# Shaping a minibinder for a Flavobacteriales protein

The surface this binder covers centres on an exposed β-strand, flanked by aromatic side chains, flexible loops and one face of a helix. It belongs to the large polyvalent protein associated domain-containing protein from Flavobacteriales, and the sequence shown may be a single domain of it.

Target sequence: MAYITKEEVQEIREKIKSKFPTKDGWKFSIKRENYSGVKIAILQGCVNFQNKAGYSIRPTKETHPYLQQIYSIANAGNHDNSDSMTDYFDVGWYVWLSVGSWDKEYKFLKK

Starting binder, 63 residues: GKLKKYKVEIYYFIDGFRLLYPYPERVNADVTARDVWRRAARAARRRARRHGGSFSVRVELAN

The two are predicted to dock like this:
Amino acid sequence: MAYITKEEVQEIREKIKSKFPTKDGWKFSIKRENYSGVKIAILQGCVNFQNKAGYSIRPTKETHPYLQQIYSIANAGNHDNSDSMTDYFDVGWYVWLSVGSWDKEYKFLKK
Amino acid sequence: GKLKKYKVEIYYFIDGFRLLYPYPERVNADVTARDVWRRAARAARRRARRHGGSFSVRVELAN
């Protein structure tokens, strides 16, 4: 069963905010979810994370490096030996990324 | 009319990413959580199939 501690979530939060600081326009919501994972919502930034009708669920060339970097930070010390083709799931904790949260749209800081 | 607000979360697994598509949905009082879930699941299934991934849906009544 996947499990993440409050201390692990706090470490992820600190590392993400260090790499993407508020002084550069970044805002995040980083929360533990059902003890099994961390939800990371990108609430504000200078990268064009388009989230409108017709939104692709795949990262774009512009957004992929940022999503990958956040994902890598959140997966430090994690493991994921899951294979969905064989229904084998062995994961330390789940990492979920979103652009915006359910009640706060992403704010793109155009300059 | 009196509206209900649902928190809808669509969880996608595509290209090794676990991507969350969260949004609010306002519906008339006679629309059930199951109706909201079915609508979201139908849309999610089409998108996941198009991209070769999988999905799940969570719906919660919001305050």

The binder's second strand pairs with the backbone of target L97, while its first strand adds side-chain contacts alongside. All structures and binding effects here come from computation, not from experiment. Each candidate mutates the current lead, meaning the best design so far, and is compared with it. Target residues are labelled as such, and all others belong to the binder.

## 1. F17→Q and R18→Y

Q: On the second strand, F17 rests against target P59, H64, L67, Q68 and Y71. R18 salt-bridges target D80, lies against target Y94 and W96, and pairs with target L97. Real talk, are F17→Q and R18→Y bad news for binding?

A: Yes, predicted binding suffers, so the starting design stays. Q17 only grazes the target helix, and Y18 keeps just target W96. Lost hydrophobic packing and lost polar bonds could both contribute.

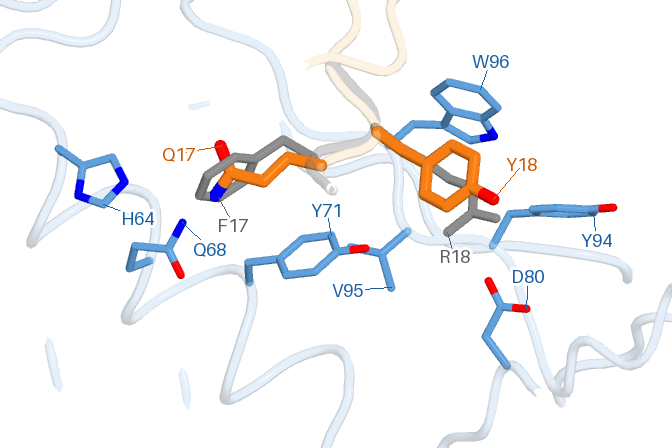
F17→Q and R18→Y near target H64, Y71, D80 and W96, with old side chains gray, new ones orange and target residues blue. The close-ups each come from a single predicted structure, whose polar contacts are dashed; a bond that most other predictions lack is treated as absent in the text.

## 2. F13→R

Q: F13, on the first strand, has no stable contact with the target. Judge the F13→R candidate: does binding drop?

A: No, it is predicted to climb, and this becomes the current lead. R13 lies against target W96, possibly gaining from the attraction between a cation and an aromatic ring. Elsewhere, H51 hydrogen-bonds to target R58, and Y21 replaces I14 against target I57.

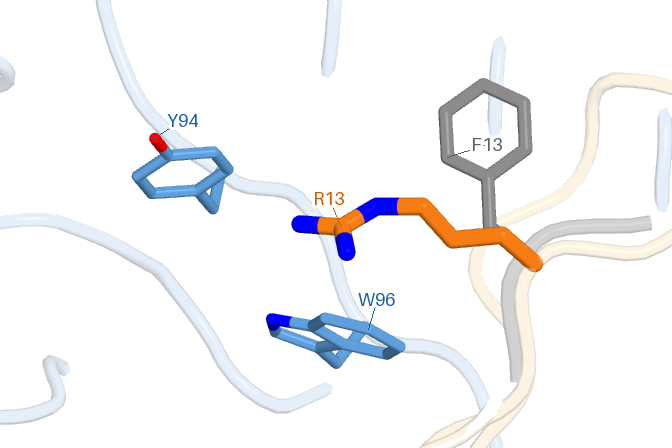
F13→R beside target Y94 and W96.

## 3. K7→F and F17→W

Q: First-strand K7 touches target W102, while F17 meets target P59, H64 and Y71. Should I prioritize K7→F with F17→W when choosing binders to make?

A: No, deprioritize it; predicted binding falls sharply. No reliable bound arrangement emerges, so contacts cannot explain the loss. Tryptophan may be too bulky beside the target helix, but either mutation could be responsible.

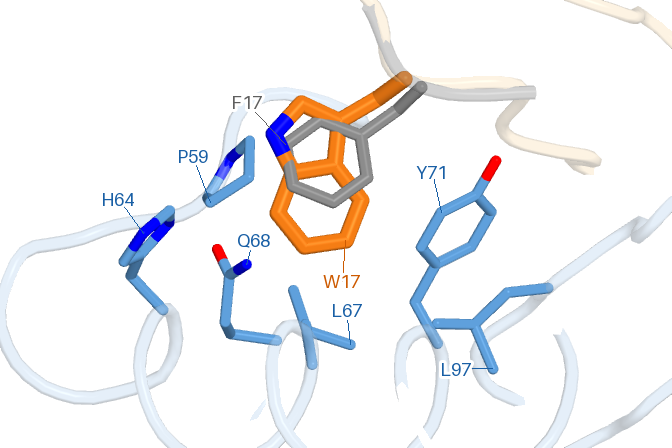
F17→W with target P59, H64, L67 and Y71.

## 4. R13→F and R18→Y

Q: R13 and R18 both lean on target W96, and R18 also bonds to target Y71, D80 and L97. Relative to the current lead, is R13→F with R18→Y tighter or looser?

A: Looser, by prediction. Both new rings touch target W96 and the strand pairing survives, but position 18 loses target Y71, D80 and Y94. Aromatic packing apparently does not replace what the arginines supply.

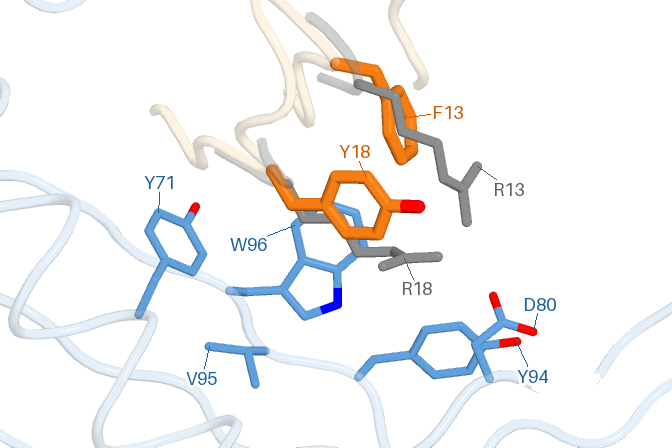
R13→F and R18→Y near target D80, Y94 and W96.

## 5. L20→I and Y23→W

Q: On the second strand, L20 contacts target K39 and S98 and pairs with target L97, while Y23 skims target W102. Are L20→I and Y23→W bad news?

A: No, good news: modelled binding rises, and both carry forward. I20 trades target S98 for target W96, W23 remains peripheral, and H51 gains target I57. Branched isoleucine may suit the strand and its aromatic neighbour, though this pair does not isolate it.

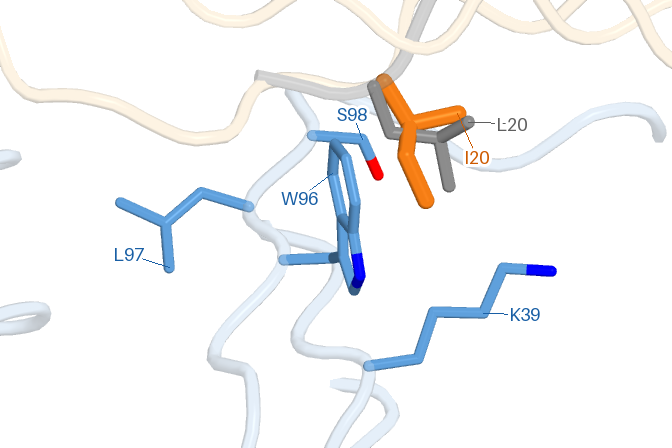
L20→I among target K39, W96, L97 and S98.

## 6. K7→P

Q: K7 rests on target W102, close to the like charge of target K39. Judge K7→P: does binding drop?

A: Yes, it drops steeply in the prediction. P7 still touches target W102, but among other shifts, P22 loses target S98 and H51 stops packing against target R58. Proline lacks a backbone NH and probably distorts the first strand, outweighing any relief from charge repulsion.

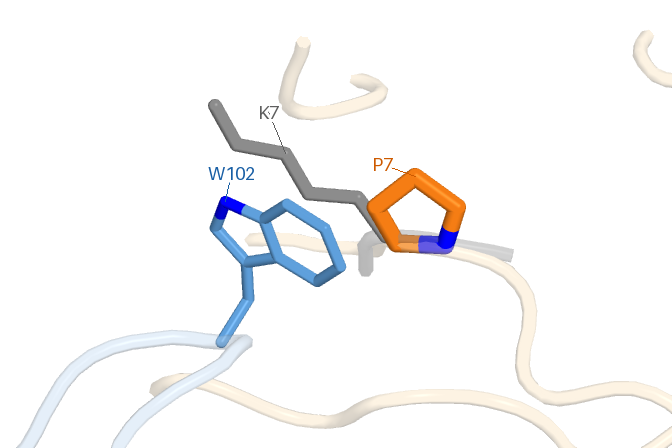
K7→P next to target W102.

## 7. R18→Y

Q: R18 forms a salt bridge with target D80 while lying along target Y94 and W96. Should I prioritize R18→Y on its own?

A: No, deprioritize it; computed binding falls. Y18 keeps that aromatic packing and the backbone bond to target L97, but neutral tyrosine cannot form the salt bridge. The missing charge pair is the likely cause.

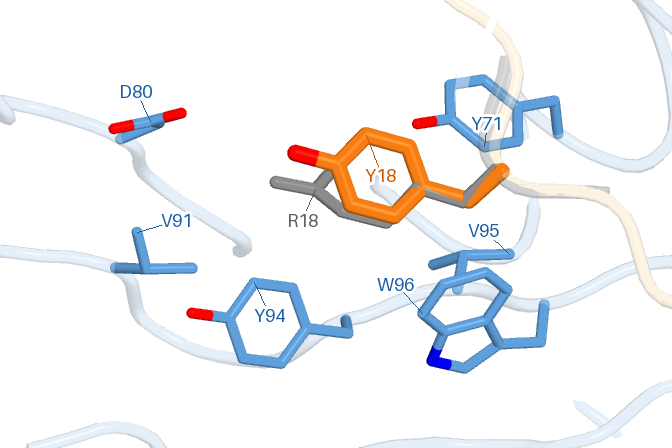
R18→Y with target Y71, D80, Y94 and W96.

## 8. E9→Q

Q: E9, on the first strand, salt-bridges target K39. Is E9→Q a tighter or looser binder than the current lead?

A: It is modelled as looser. Q9 still hydrogen-bonds to target K39, but Y11 loses its own bond to that lysine. Glutamine is nearly the same shape as glutamate, which suggests that the negative charge matters.

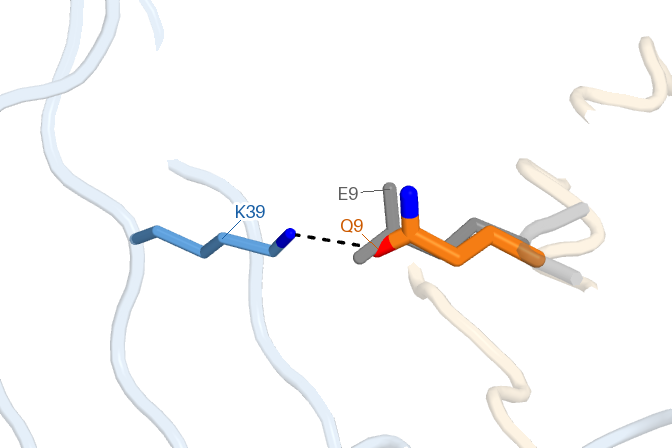
E9→Q beside target K39.

## 9. F17→M and A62→K

Q: F17 covers target P59 and the helix from target H64 to Y71, and A62, in the binder's tail, touches target W102. Real talk, do F17→M and A62→K spell trouble?

A: No, predicted binding rises, making this the current lead. M17 keeps target L67, Q68 and Y71, and K62 keeps target W102. I14, D15 and L19 gain target P59, H64 and L97 respectively, although binder R58 loses its salt bridge to target E33. Flexible methionine may let its neighbours settle closer, but the lysine could also contribute.

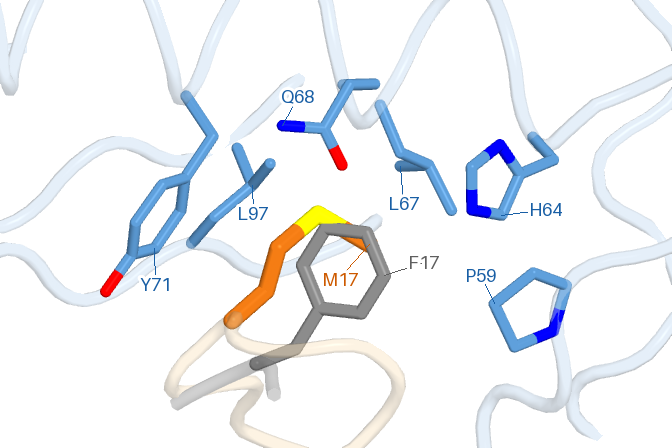
F17→M among target P59, H64, L67, Q68 and Y71.

## 10. L19→Y and R47→K

Q: Second-strand L19 nestles against target I57, P59 and L97, while R47, in the binder's helix, makes no lasting contact. Judge L19→Y with R47→K: does binding drop?

A: Yes, computed binding drops. Y19 loses target P59, and K47 stays unengaged. The salt bridge to target E33 returns, but I14, D15 and M17 lose target P59, H64 and Q68 respectively. The larger ring may be crowding this patch.

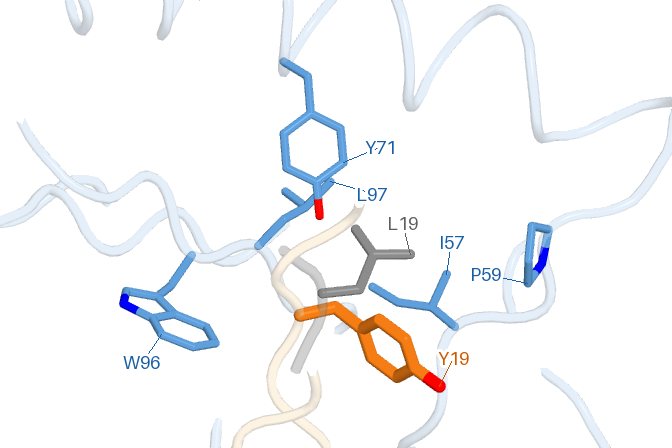
L19→Y near target I57, P59 and L97.

## 11. K62→R

Q: K62 lies against target W102. Should I put K62→R high on the list to make?

A: No particular reason; predicted binding is about the same, and K62 stays. R62 makes the same contact, so these long, positive side chains seem interchangeable here.

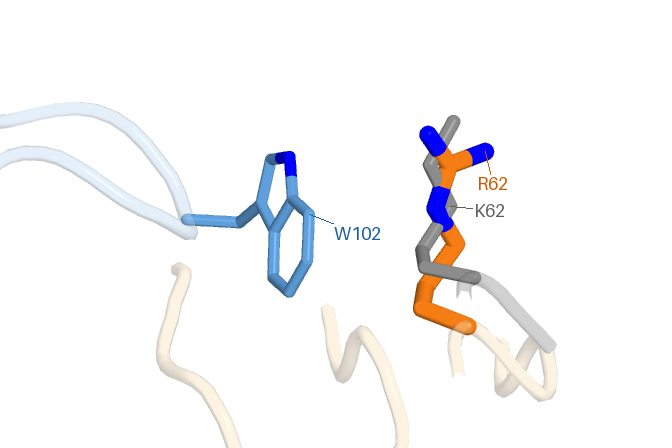
K62→R beside target W102.

## 12. A43→M and R58→H

Q: Helix residue A43 has no regular target partner, and binder R58, on the third strand, only brushes target E33. Is A43→M with R58→H tighter or looser?

A: Neither; modelled affinity roughly matches the current lead, which stays. Neither new residue engages the target, so both probably lie outside the working interface.

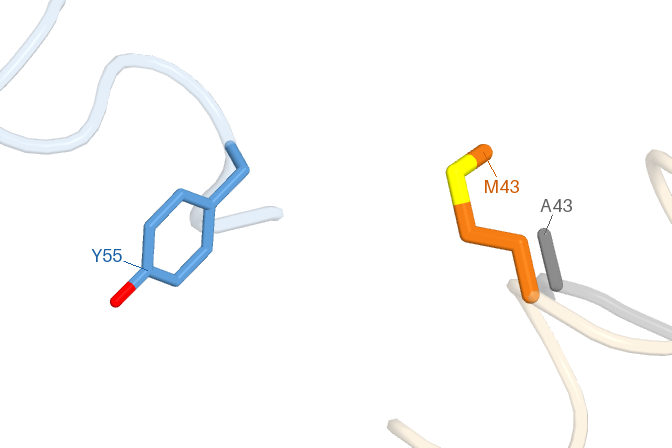
A43→M with target Y55.

## 13. Y12→F and I20→L

Q: First-strand Y12 lacks a stable contact, while I20 presses on target K39 and W96. Are Y12→F and I20→L bad news?

A: Yes, binding is expected to suffer. F12 stays unengaged and L20 swaps target W96 for target S98, although Y21 gains a bond to the backbone of target I57. This again suggests a preference for isoleucine, but losing the Y12 hydroxyl may matter too.

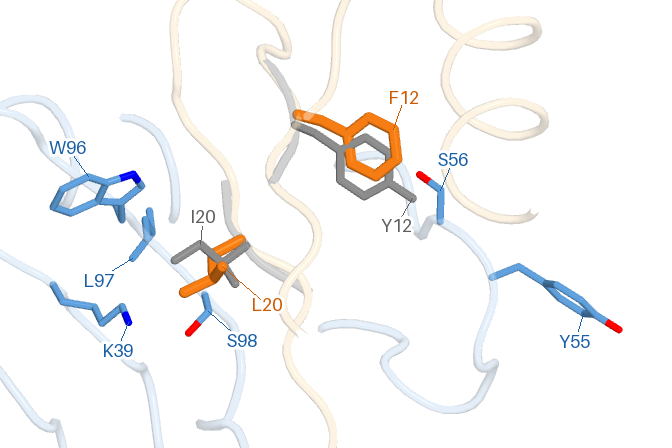
Y12→F and I20→L near target K39, Y55, W96 and S98.

## 14. Y11→E and P22→A

Q: First-strand Y11 leans on target W96, and second-strand P22 fits against target S98, S101 and W102. Judge Y11→E with P22→A: does binding drop?

A: Yes, predicted binding drops a long way. E11 hydrogen-bonds to target W96, and A22 keeps only target W102. The binder shifts, with K5 leaving target W102 and I14 leaving target P59. Removing both rings probably strips away packing that holds it in position.

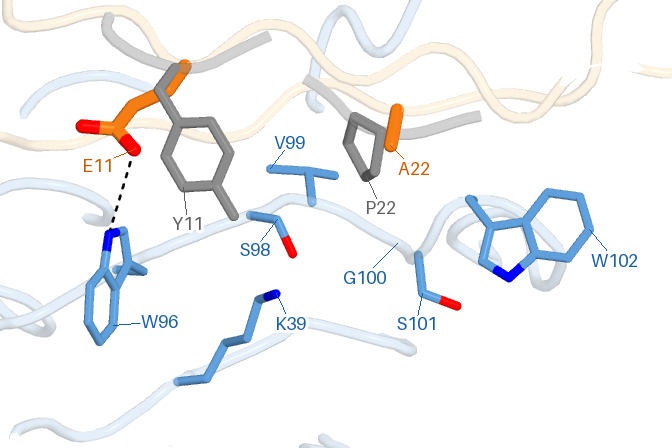
Y11→E and P22→A with target W96, S98, S101 and W102.

## 15. I14→V and H51→Y

Q: First-strand I14 touches target P59, and loop residue H51 rests against target R58 and hydrogen-bonds to it. Should I prioritize I14→V with H51→Y?

A: No particular reason; computed binding hardly changes, and neither is kept. Both new residues preserve the packing. The hydrogen bond disappears, suggesting that it is dispensable.

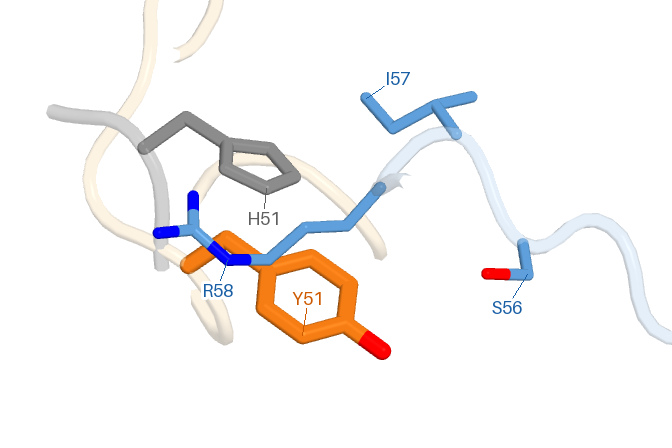
H51→Y near target S56, I57 and R58, with the old binder overlaid on the new pose.

## 16. Y12→H and W23→V

Q: Y12 has no persistent target contact, and W23 merely grazes target W102. Is Y12→H with W23→V tighter or looser than the current lead?

A: Far looser, the prediction says. H12 remains unengaged and V23 meets target Y55, while I14, D15 and P22 lose target P59, H64 and S98 respectively. Contacts at the mutated sites do not explain so large a loss. One or both original aromatics may support the binder's own shape.

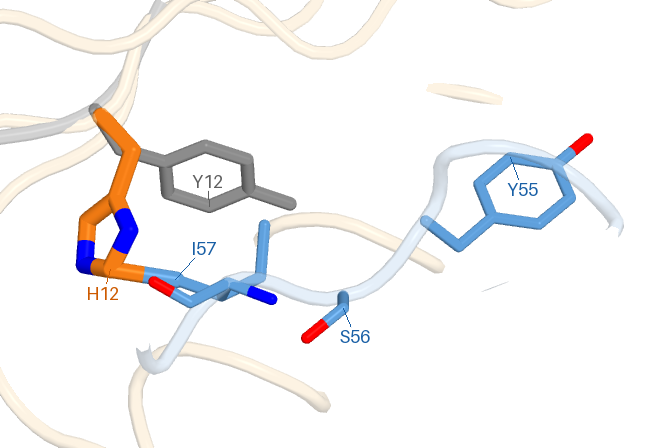
Y12→H beside target Y55, S56 and I57.

## 17. I14→T and I20→A

Q: I14 sits against target P59, and I20 against target K39 and W96. Real talk, are I14→T and I20→A bad news?

A: Yes, modelled binding suffers. T14 keeps its contact, but A20 retains only the backbone bond to target L97, and D15 loses target H64. Alanine is probably too small to fill the space, though the more polar threonine may share the blame.

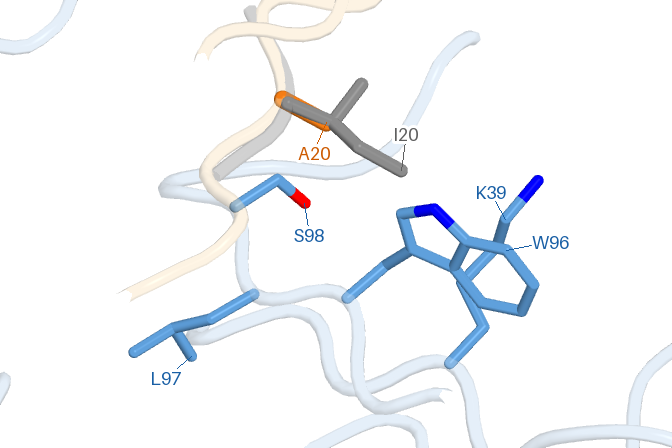
I20→A among target K39, W96, L97 and S98.

## 18. R47→K and R50→I

Q: R47 has no firm target contact, and loop residue R50 sits near the like charge of target R58. Judge R47→K with R50→I: does binding drop?

A: No, predicted binding holds steady, and the current lead stays. K47 touches target A53 and bonds to its backbone, while I50 removes the charge clash without making a contact. These peripheral interactions seem to count for little.

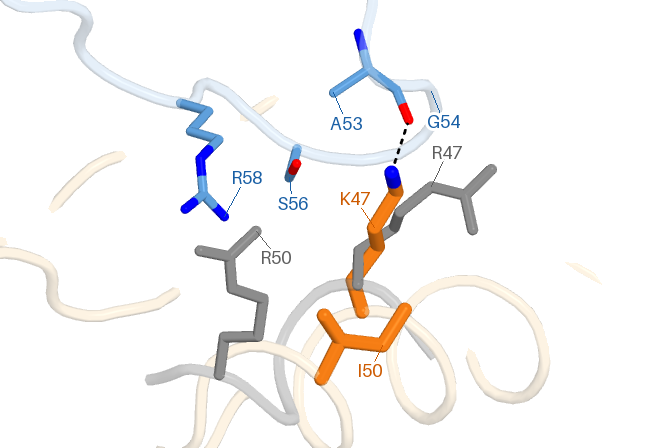
R47→K and R50→I near target A53, S56 and R58.

## 19. R18→Y and W23→Y

Q: R18 engages target Y71, D80, Y94, W96 and L97, while W23 skims target W102. Should I prioritize R18→Y with W23→Y?

A: No particular reason; expected binding is essentially unchanged, so neither carries forward. Y18 loses target D80 and Y94, while Y23 gains target Y55 and R47 gains target S56. Since R18→Y alone fares worse on an earlier lead, the new contacts may offset the missing salt bridge.

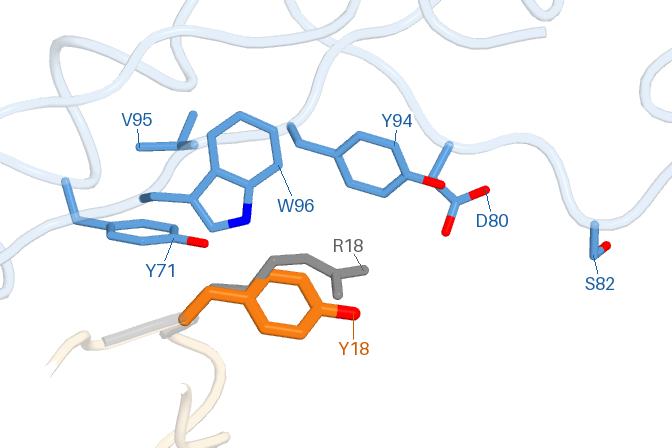
R18→Y with target Y71, D80, Y94 and W96.

## What this target wants

The best design is candidate 9, which carries F13→R, F17→M, L20→I, Y23→W and A62→K. It is predicted to bind far better than the starting design, and its interface is modelled with confidence.

Final sequence: GKLKKYKVEIYYRIDGMRLIYPWPERVNADVTARDVWRRAARAARRRARRHGGSFSVRVELKN

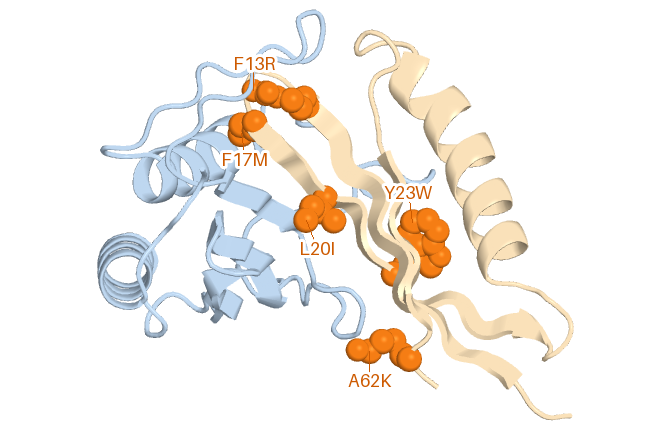
The final complex, with the target pale blue, the binder pale orange and side chains that differ from the start as orange spheres.

The predictions favor a binder strand paired with target L97 through positions 18 and 20, with close packing around target W96 and W102. They favor arginine at 18 for target D80, although its loss seems compensable, and glutamate at 9 for target K39. Arginine also beats phenylalanine at 13, despite having no stable target contact in the final model.

Evidence from paired mutations is less certain. It points to flexible, hydrophobic methionine at 17 against the target helix, leucine at 19 near target P59, and branched isoleucine at 20. It also supports keeping Y11 against target W96, P22 against the loop bearing target W102, tyrosine at 12 and an aromatic residue at 23. Position 62 accepts lysine or arginine, and the changes tried at 43, 50, 51 and 58 make little difference.

The predictions argue against proline at 7 and against neutralizing position 9. More tentatively, they disfavor glutamine or tryptophan at 17, a bulky ring at 19, and alanine at 20 or 22.